Designing a minibinder against a LysR family regulator

The surface this binder covers is a largely hydrophobic, helical patch, with aromatic and aliphatic side chains in the middle and charged ones around the rim. It belongs to a LysR family transcriptional regulator from Pseudomonadota, and the sequence used may be just one domain of the protein.

Target sequence: MDRFLSIEAFVRVAETRSFAEAARQLGVTNSVVTHRVQQLERFIEAPLFHRSTRHVRLSEVGETYYKQCAEAVCMLTDLTAPMRG

The binder has 86 residues and three helices. Starting sequence: NSESSEDSPLEEVLEMIRLMRSSLRALKKIRDAVREGGNAEELLEKLEEYRKIYKKEFRRSGMDPDLERLEELFKRVKRLIEEAMQ

Predicted starting complex, target first:
Amino acid sequence: MDRFLSIEAFVRVAETRSFAEAARQLGVTNSVVTHRVQQLERFIEAPLFHRSTRHVRLSEVGETYYKQCAEAVCMLTDLTAPMRG
Amino acid sequence: NSESSEDSPLEEVLEMIRLMRSSLRALKKIRDAVREGGNAEELLEKLEEYRKIYKKEFRRSGMDPDLERLEELFKRVKRLIEEAMQ
Repeated sequence: MDRFLSIEAFVRVAETRSFAEAARQLGVTNSVVTHRVQQLERFIEAPLFHRSTRHVRLSEVGETYYKQCAEAVCMLTDLTAPMRG
Repeated sequence: NSESSEDSPLEEVLEMIRLMRSSLRALKKIRDAVREGGNAEELLEKLEEYRKIYKKEFRRSGMDPDLERLEELFKRVKRLIEEAMQ
């Protein structure tokens, strides 16, 4: 499992509050985003989002991880982006 | 019955994330130094030293599968350094 990709998906869903919008921003399908988030949830053995609501919101565990994951994703995105100058 | 034993997996994952952040920060510092005109030969040596360190740390923490991503990023930064040497 590539935990970097799963953390990236988690952060984008958390920030956009939408699996669909996260998918658009990452350039992948909704099912890929869902799968990556589920892989991370399986690794940590807890849900990162509340499953039974129509609105996407972080679980208590999700809130705990968010700050550090967001920093890592920022650096990962910057390192994988094309050079801008 | 409710037990408050769920915090142990939380601490383990936070430490893993901290290690990922540390390794990404090291790679970013070297990339930024290349962009600022730093000595390419010295930066290449520093990059190789950092690679040895984070590979050890990841291996000790059971994060061997995650090294693939870091190795990809390492190669990108190394290519940037090599281009700066030309």

All structures and binding effects here are predicted by computation, not measured in a lab. In each round, a script makes one or two substitutions in the parent sequence, meaning the best binder up to that point.

What happens with D66I? The binder's D66, in the loop before helix 3, lies against target F4 and near the like-charged D2, and holds target R3 by a salt bridge and a hydrogen bond to its backbone. The modelled interaction gets much weaker, with no reliable placement of the binder. Isoleucine cannot make polar bonds with its side chain, and its branched shape may suit the loop poorly.

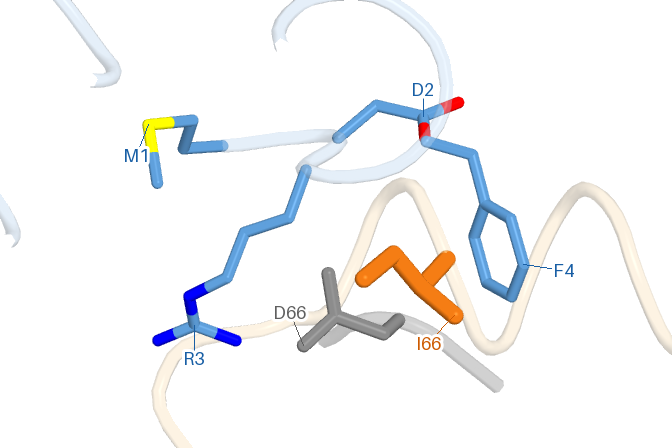
D66I laid onto the parent's pose beside target D2, R3 and F4, with the old side chain gray, the new one orange and target residues blue. Only one of the repeated predictions is pictured each time, with dashes for its possible hydrogen bonds; a bond that most other predictions lack is treated as absent in the text.

How does L24F/R76A fare? L24 in helix 1 sits among target F4, A72, M75, L76 and L79, while R76 in helix 3 hydrogen-bonds to the target backbone from L79 to A81. The pair is predicted to impair binding severely, and the complex becomes uncertain. A bulkier central residue and lost hydrogen bonds could both matter, but this round cannot separate them.

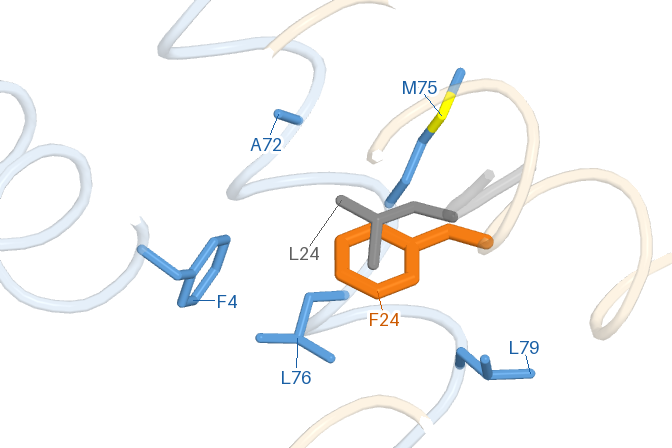
L24F among target F4, A72, M75, L76 and L79.

What about R18Q/F58T? R18 in helix 1 has no lasting contact with the target, and F58 in helix 2 leans on target F4. Expected affinity drops sharply, leaving no trustworthy binding geometry. Losing an aromatic partner for F4 is a plausible cause, though either substitution could also disturb the binder's fold.

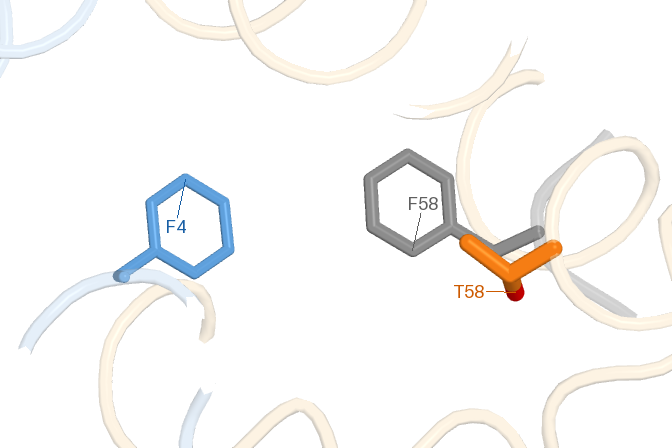
F58T laid onto the parent's pose next to target F4.

What does D66N do? It removes the charge from the loop aspartate that pairs with target R3, while keeping its shape. The modelled interaction gets weaker. N66 touches only target F4, and the binder's R69 loses its salt bridge to target D2. Asparagine apparently fails to maintain the polar network here.

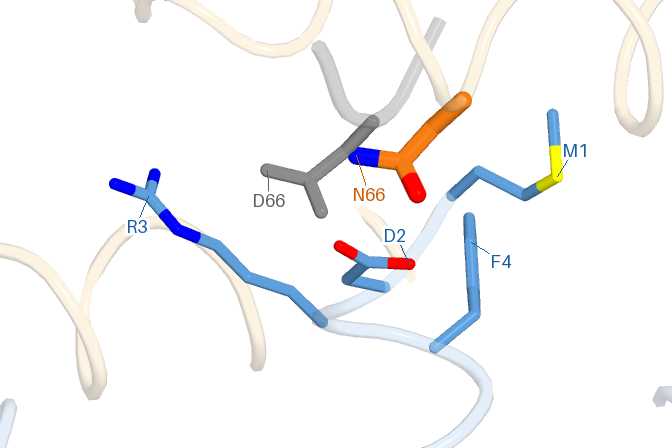
D66N beside target M1, D2, R3 and F4.

Next, what comes of R31L/R69D? R31 in helix 1 forms a salt bridge with target D78 and touches L79. R69 in helix 3 bridges to target D2 and lies along F4, L5 and L76. Binding is predicted to suffer badly, and no dependable complex emerges. Both salt bridges become impossible, and an aspartate near D2 would probably be repelled.

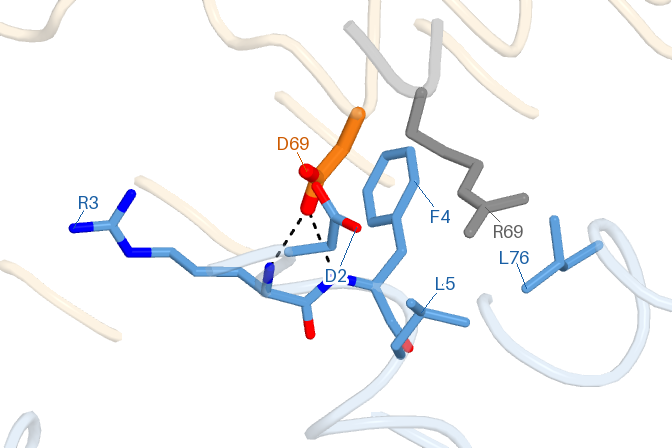
R69D near target D2, F4, L5 and L76.

How does the design respond to L70G? L70 in helix 3 is another of the binder residues around target F4. The substitution is expected to reduce affinity greatly, and the binder's position becomes unclear. Glycine removes hydrophobic cover from F4 and tends to destabilize helices, either of which could explain this.

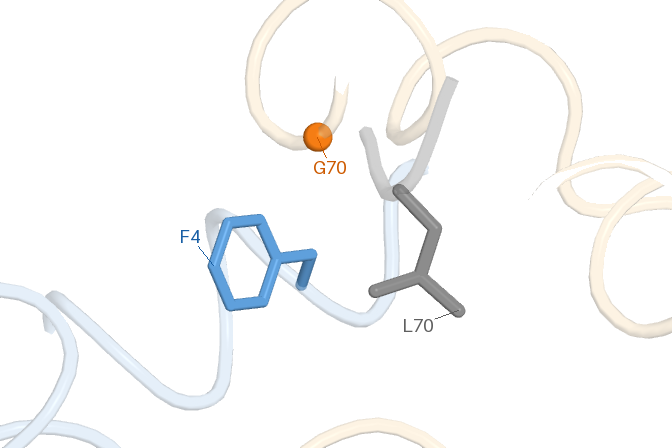
L70G next to target F4.

What if R31W is tried? This puts a large aromatic in place of the arginine that bonds to both the side chain and backbone of target D78. It is predicted to impair binding. W31 rests against target L79 and M83 but makes no bond to D78, so the added hydrophobic contact seems not to repay the lost polar ones.

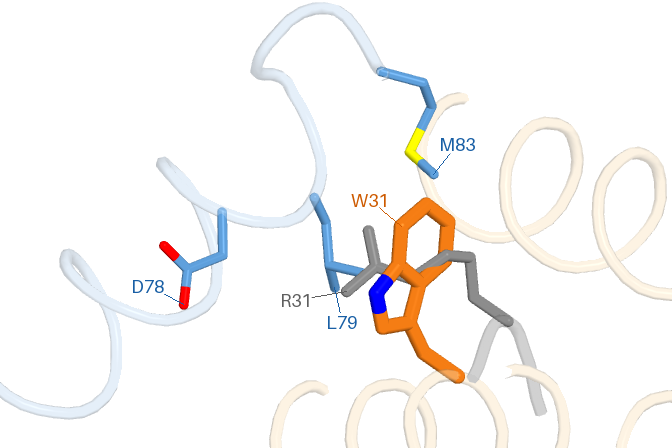
R31W with target D78, L79 and M83.

Where does R35E/R69P lead? R35 in helix 1 touches target M83, and R69 spans target D2, F4, L5 and L76. The modelled interaction is far weaker, without a convincing docked arrangement. Proline may distort helix 3, and glutamate adds negative charge toward the target's D78 side, but neither is tested alone.

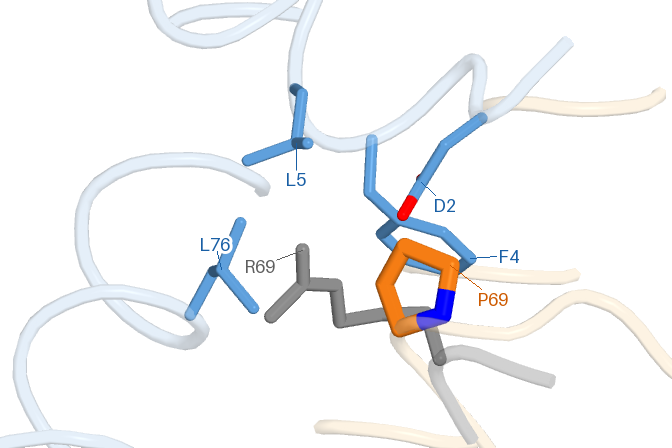
R69P laid onto the parent's pose near target D2, F4, L5 and L76.

What is the effect of R25Q/L73M? R25 in helix 1 only grazes target E71 and M75, while L73 in helix 3 meets target L79 and T80. Expected affinity goes down. Q25 settles against M75 and M73 adds target L76 to its neighbors, but the binder's F58 leaves target F4. That loss may contribute, although the contacts give no clear explanation.

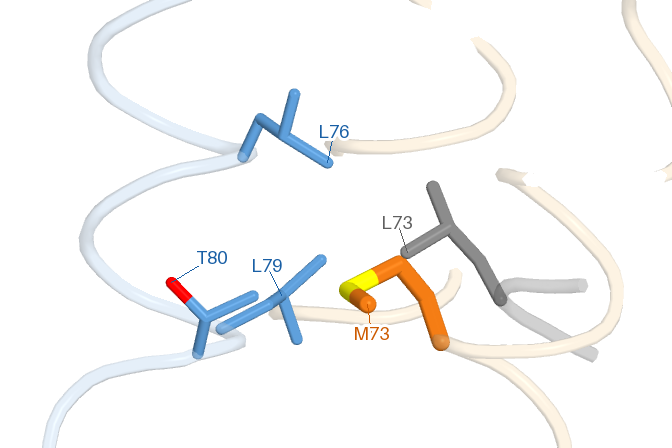
L73M beside target L76, L79 and T80.

How about L10M/L24V? L10, early in helix 1, touches target Y65, and L24 occupies the hydrophobic center between target F4 and M75. These substitutions are predicted to impair binding heavily, and the binder finds no credible placement. Valine is shorter and less comfortable in a helix, so it may underfill the center, though methionine could share the blame.

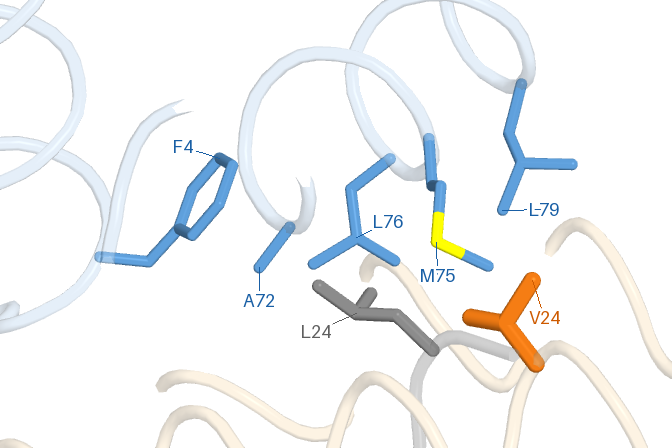
L24V among target F4, A72, M75, L76 and L79.

What does L10Q/K28V bring? L10 lies against target Y65, and K28, farther along helix 1, against target M75. The modelled interaction gets stronger. Q10 contacts target I44 and Y65 and hydrogen-bonds to Y65 through its own backbone. V28 touches both M75 and L79, and the binder's L27 also reaches L79. Fuller cover of this hydrophobic stretch is a likely reason, though the credit cannot be divided. Both substitutions enter the parent sequence.

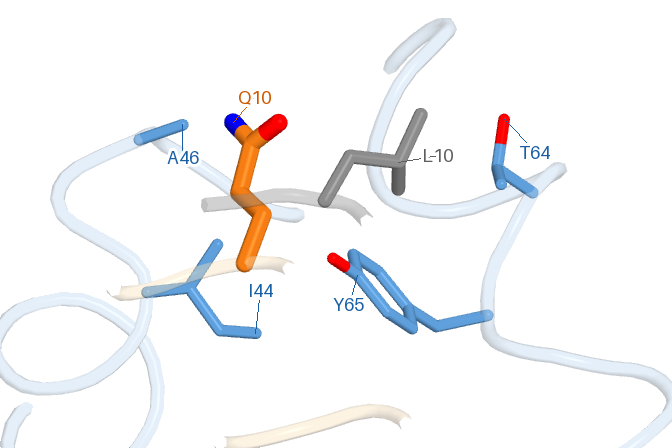
L10Q near target I44, A46, T64 and Y65.

What happens with R76G? The binder's R76 touches target T80 and hydrogen-bonds to the backbone around it. Predicted binding stays about the same. G76 makes no sustained contact, so those bonds at the rim appear dispensable, at least in this background. The parent sequence is unchanged.

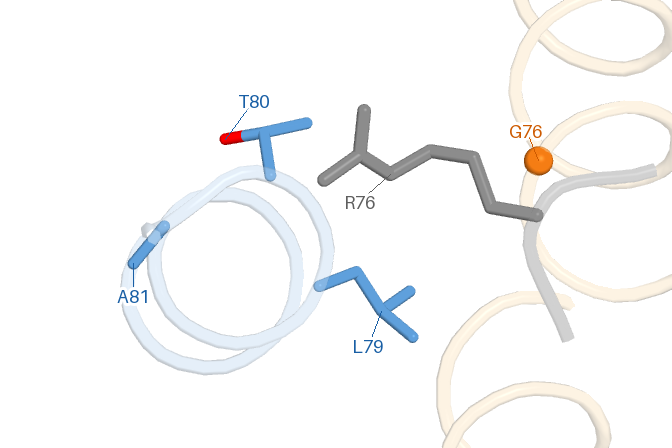
R76G beside target L79, T80 and A81.

How does L24F/D66S turn out? L24 now touches target F4, A72, M75 and L79, and D66 still pairs with target R3. Expected affinity is essentially unchanged. F24 keeps those neighbors and adds target L76. S66 gives up the salt bridge but hydrogen-bonds to target D2 and the R3 backbone, which may be why it is tolerated where isoleucine and asparagine were not. Phenylalanine can evidently fit, so the L24F/R76A result may reflect that particular pairing or the earlier parent. Neither substitution is kept.

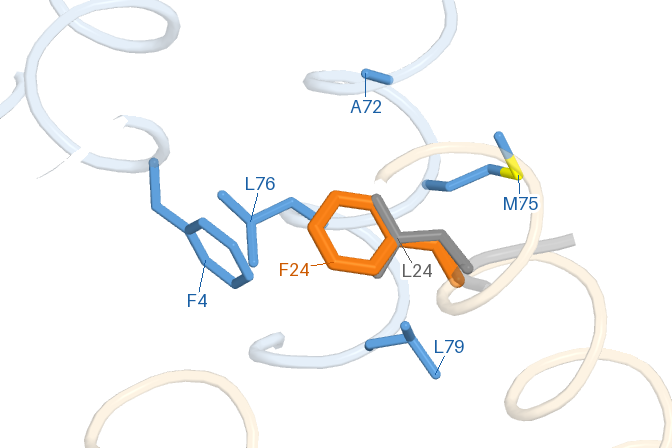
L24F with target F4, A72, M75, L76 and L79.

What does R69T do? In the current parent, R69 lies against target F4 and L76, with no salt bridge to D2. The substitution is predicted to improve binding. T69 keeps the F4 contact and hydrogen-bonds to target D2 through both its side chain and its backbone. A small, neutral hydroxyl residue seems to suit this spot, offering donors that aspartate's side chain and proline's backbone lack. R69T joins the parent sequence.

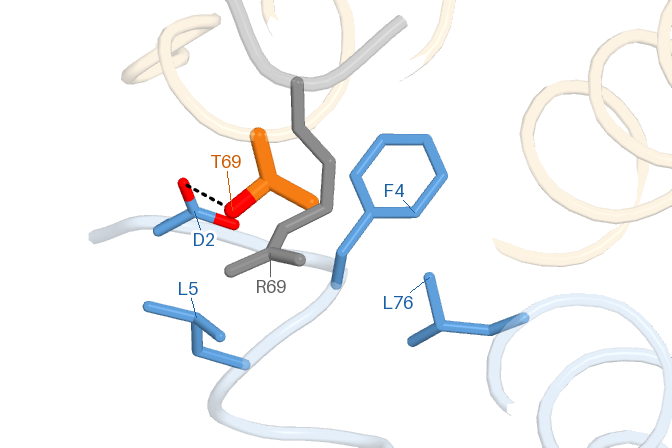
R69T near target D2, F4, L5 and L76.

What about M20W/L27F? Both sit in helix 1, M20 against target F4 and I7, and L27 against target L79. The pair is expected to reduce affinity. W20 keeps F4 but trades I7 for A72 and L76, while the binder's L24 loses its own contact with target L76. F27 gains no new partner. The larger rings may crowd a center that was already well filled.

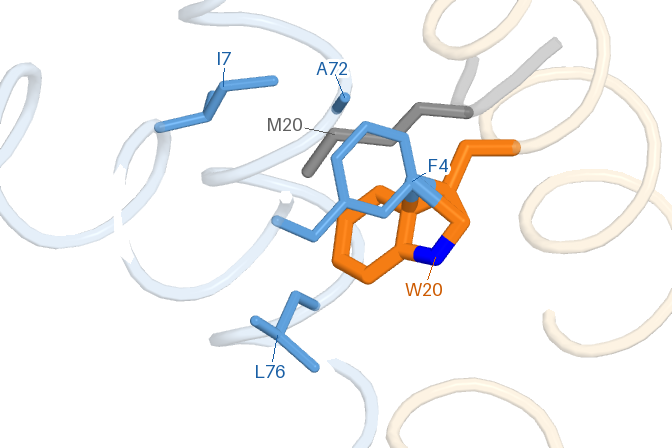
M20W among target F4, I7, A72 and L76.

What follows from P9A/S61N? P9, at the start of helix 1, touches target E45, while S61 in helix 2 has no regular partner on the target. The modelled interaction hardly changes. Neither new residue holds a contact, suggesting that these peripheral positions contribute little. The parent sequence stays as it is.

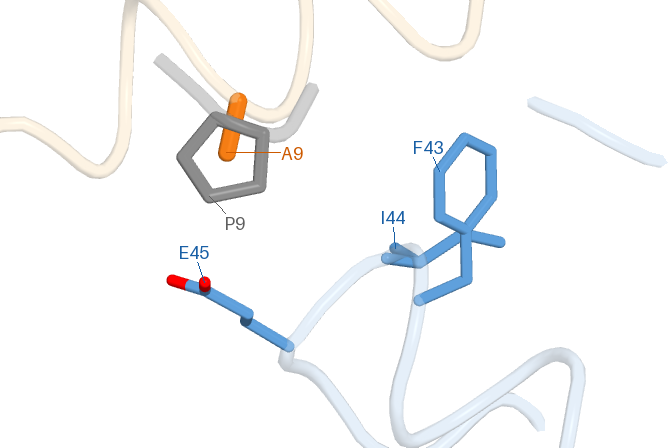
P9A beside target F43, I44 and E45.

How does L24A/R31E fare? L24 fills the space among target F4, A72, M75, L76 and L79, and R31 pairs with target D78. Predicted affinity falls steeply, and the complex cannot be placed with any certainty. Alanine probably leaves a cavity, and glutamate would face a like charge. Either could be enough.

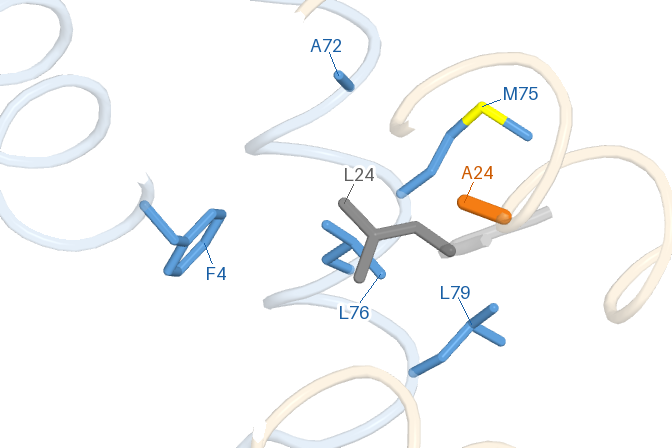
L24A among target F4, A72, M75, L76 and L79.

What comes of L14R/R31Y? L14 in helix 1 touches target Y65 and Q68, while R31 holds target D78 and touches L79. The modelled interaction gets weaker. R14 only brushes Y65, and Y31, like tryptophan before it, meets L79 and M83 without bonding to D78. Lost packing and a lost salt bridge probably both play a part.

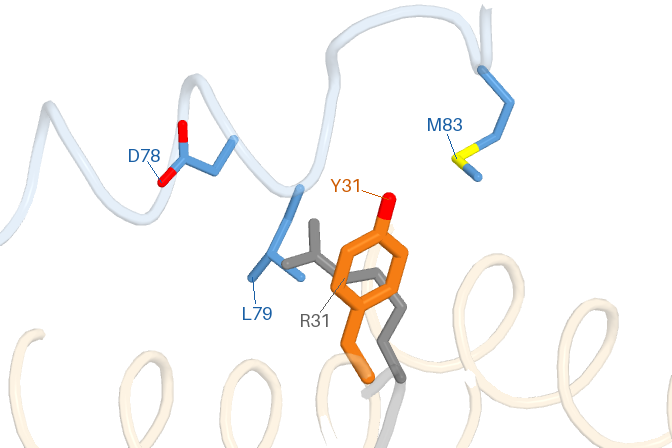
R31Y with target D78, L79 and M83.

What does L14F/L80E do? L14 rests against target Y65 and Q68, and L80 in helix 3 is just within reach of target M83. The pair is expected to enhance affinity. F14 keeps both neighbors and extends to target T64, while E80 makes firmer contact with M83. The ring may cover the Y65 region better, and glutamate may suit an exposed edge, but their effects are not separated. Both are carried forward.

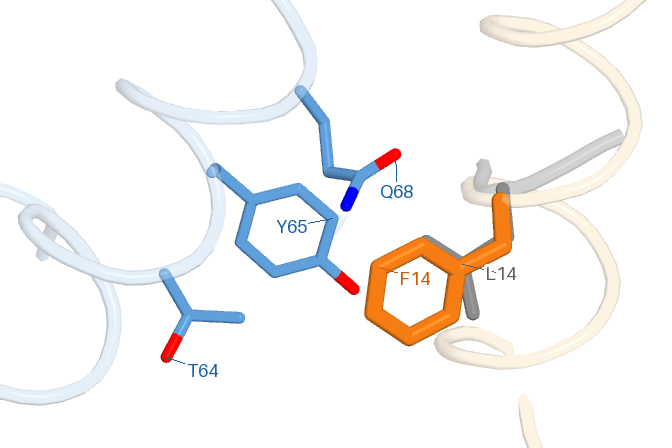
L14F beside target T64, Y65 and Q68.

That makes the best design L10Q/L14F/K28V/R69T/L80E. It is predicted to bind far better than the starting sequence, and its interface is modelled with confidence.

Final sequence: NSESSEDSPQEEVFEMIRLMRSSLRALVKIRDAVREGGNAEELLEKLEEYRKIYKKEFRRSGMDPDLETLEELFKRVKREIEEAMQ

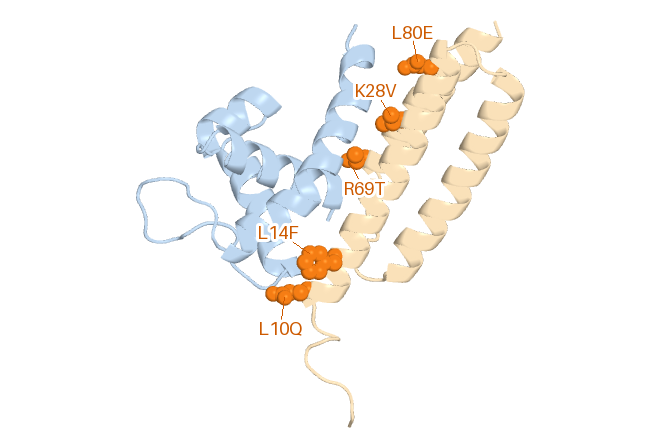
The final complex, with the target pale blue, the binder pale orange and the side chains that differ from the start as orange spheres.

So what does this target want from a binder? The predictions favor a hydrophobic face on helix 1. Binder V13, F14, M16 and I17 cover the region around target F43 and Y65, M20 and L24 fill the center, and L27 and V28 cover the stretch at target M75 and L79. Position 24 appears to need leucine's bulk or a little more. Target F4 is surrounded by binder M20, L24, F58, T69 and L70, and every variant that shrank 24, 58 or 70 had much weaker predicted binding, although only L70G was tested alone.

At the rim, the predictions favor matched polar groups: arginine at binder position 31 for target D78, threonine at 69 for target D2, and aspartate, or possibly serine, at 66 beside the target's N-terminus. In the final model, binder R21 and R25 also engage target Q68 and E71. Positions 9, 61 and 76 look more forgiving. The modelled results argue against acids at 31 or 69, aromatics in place of R31, glycine or proline near the start of helix 3, and enlarging 20 and 27 together.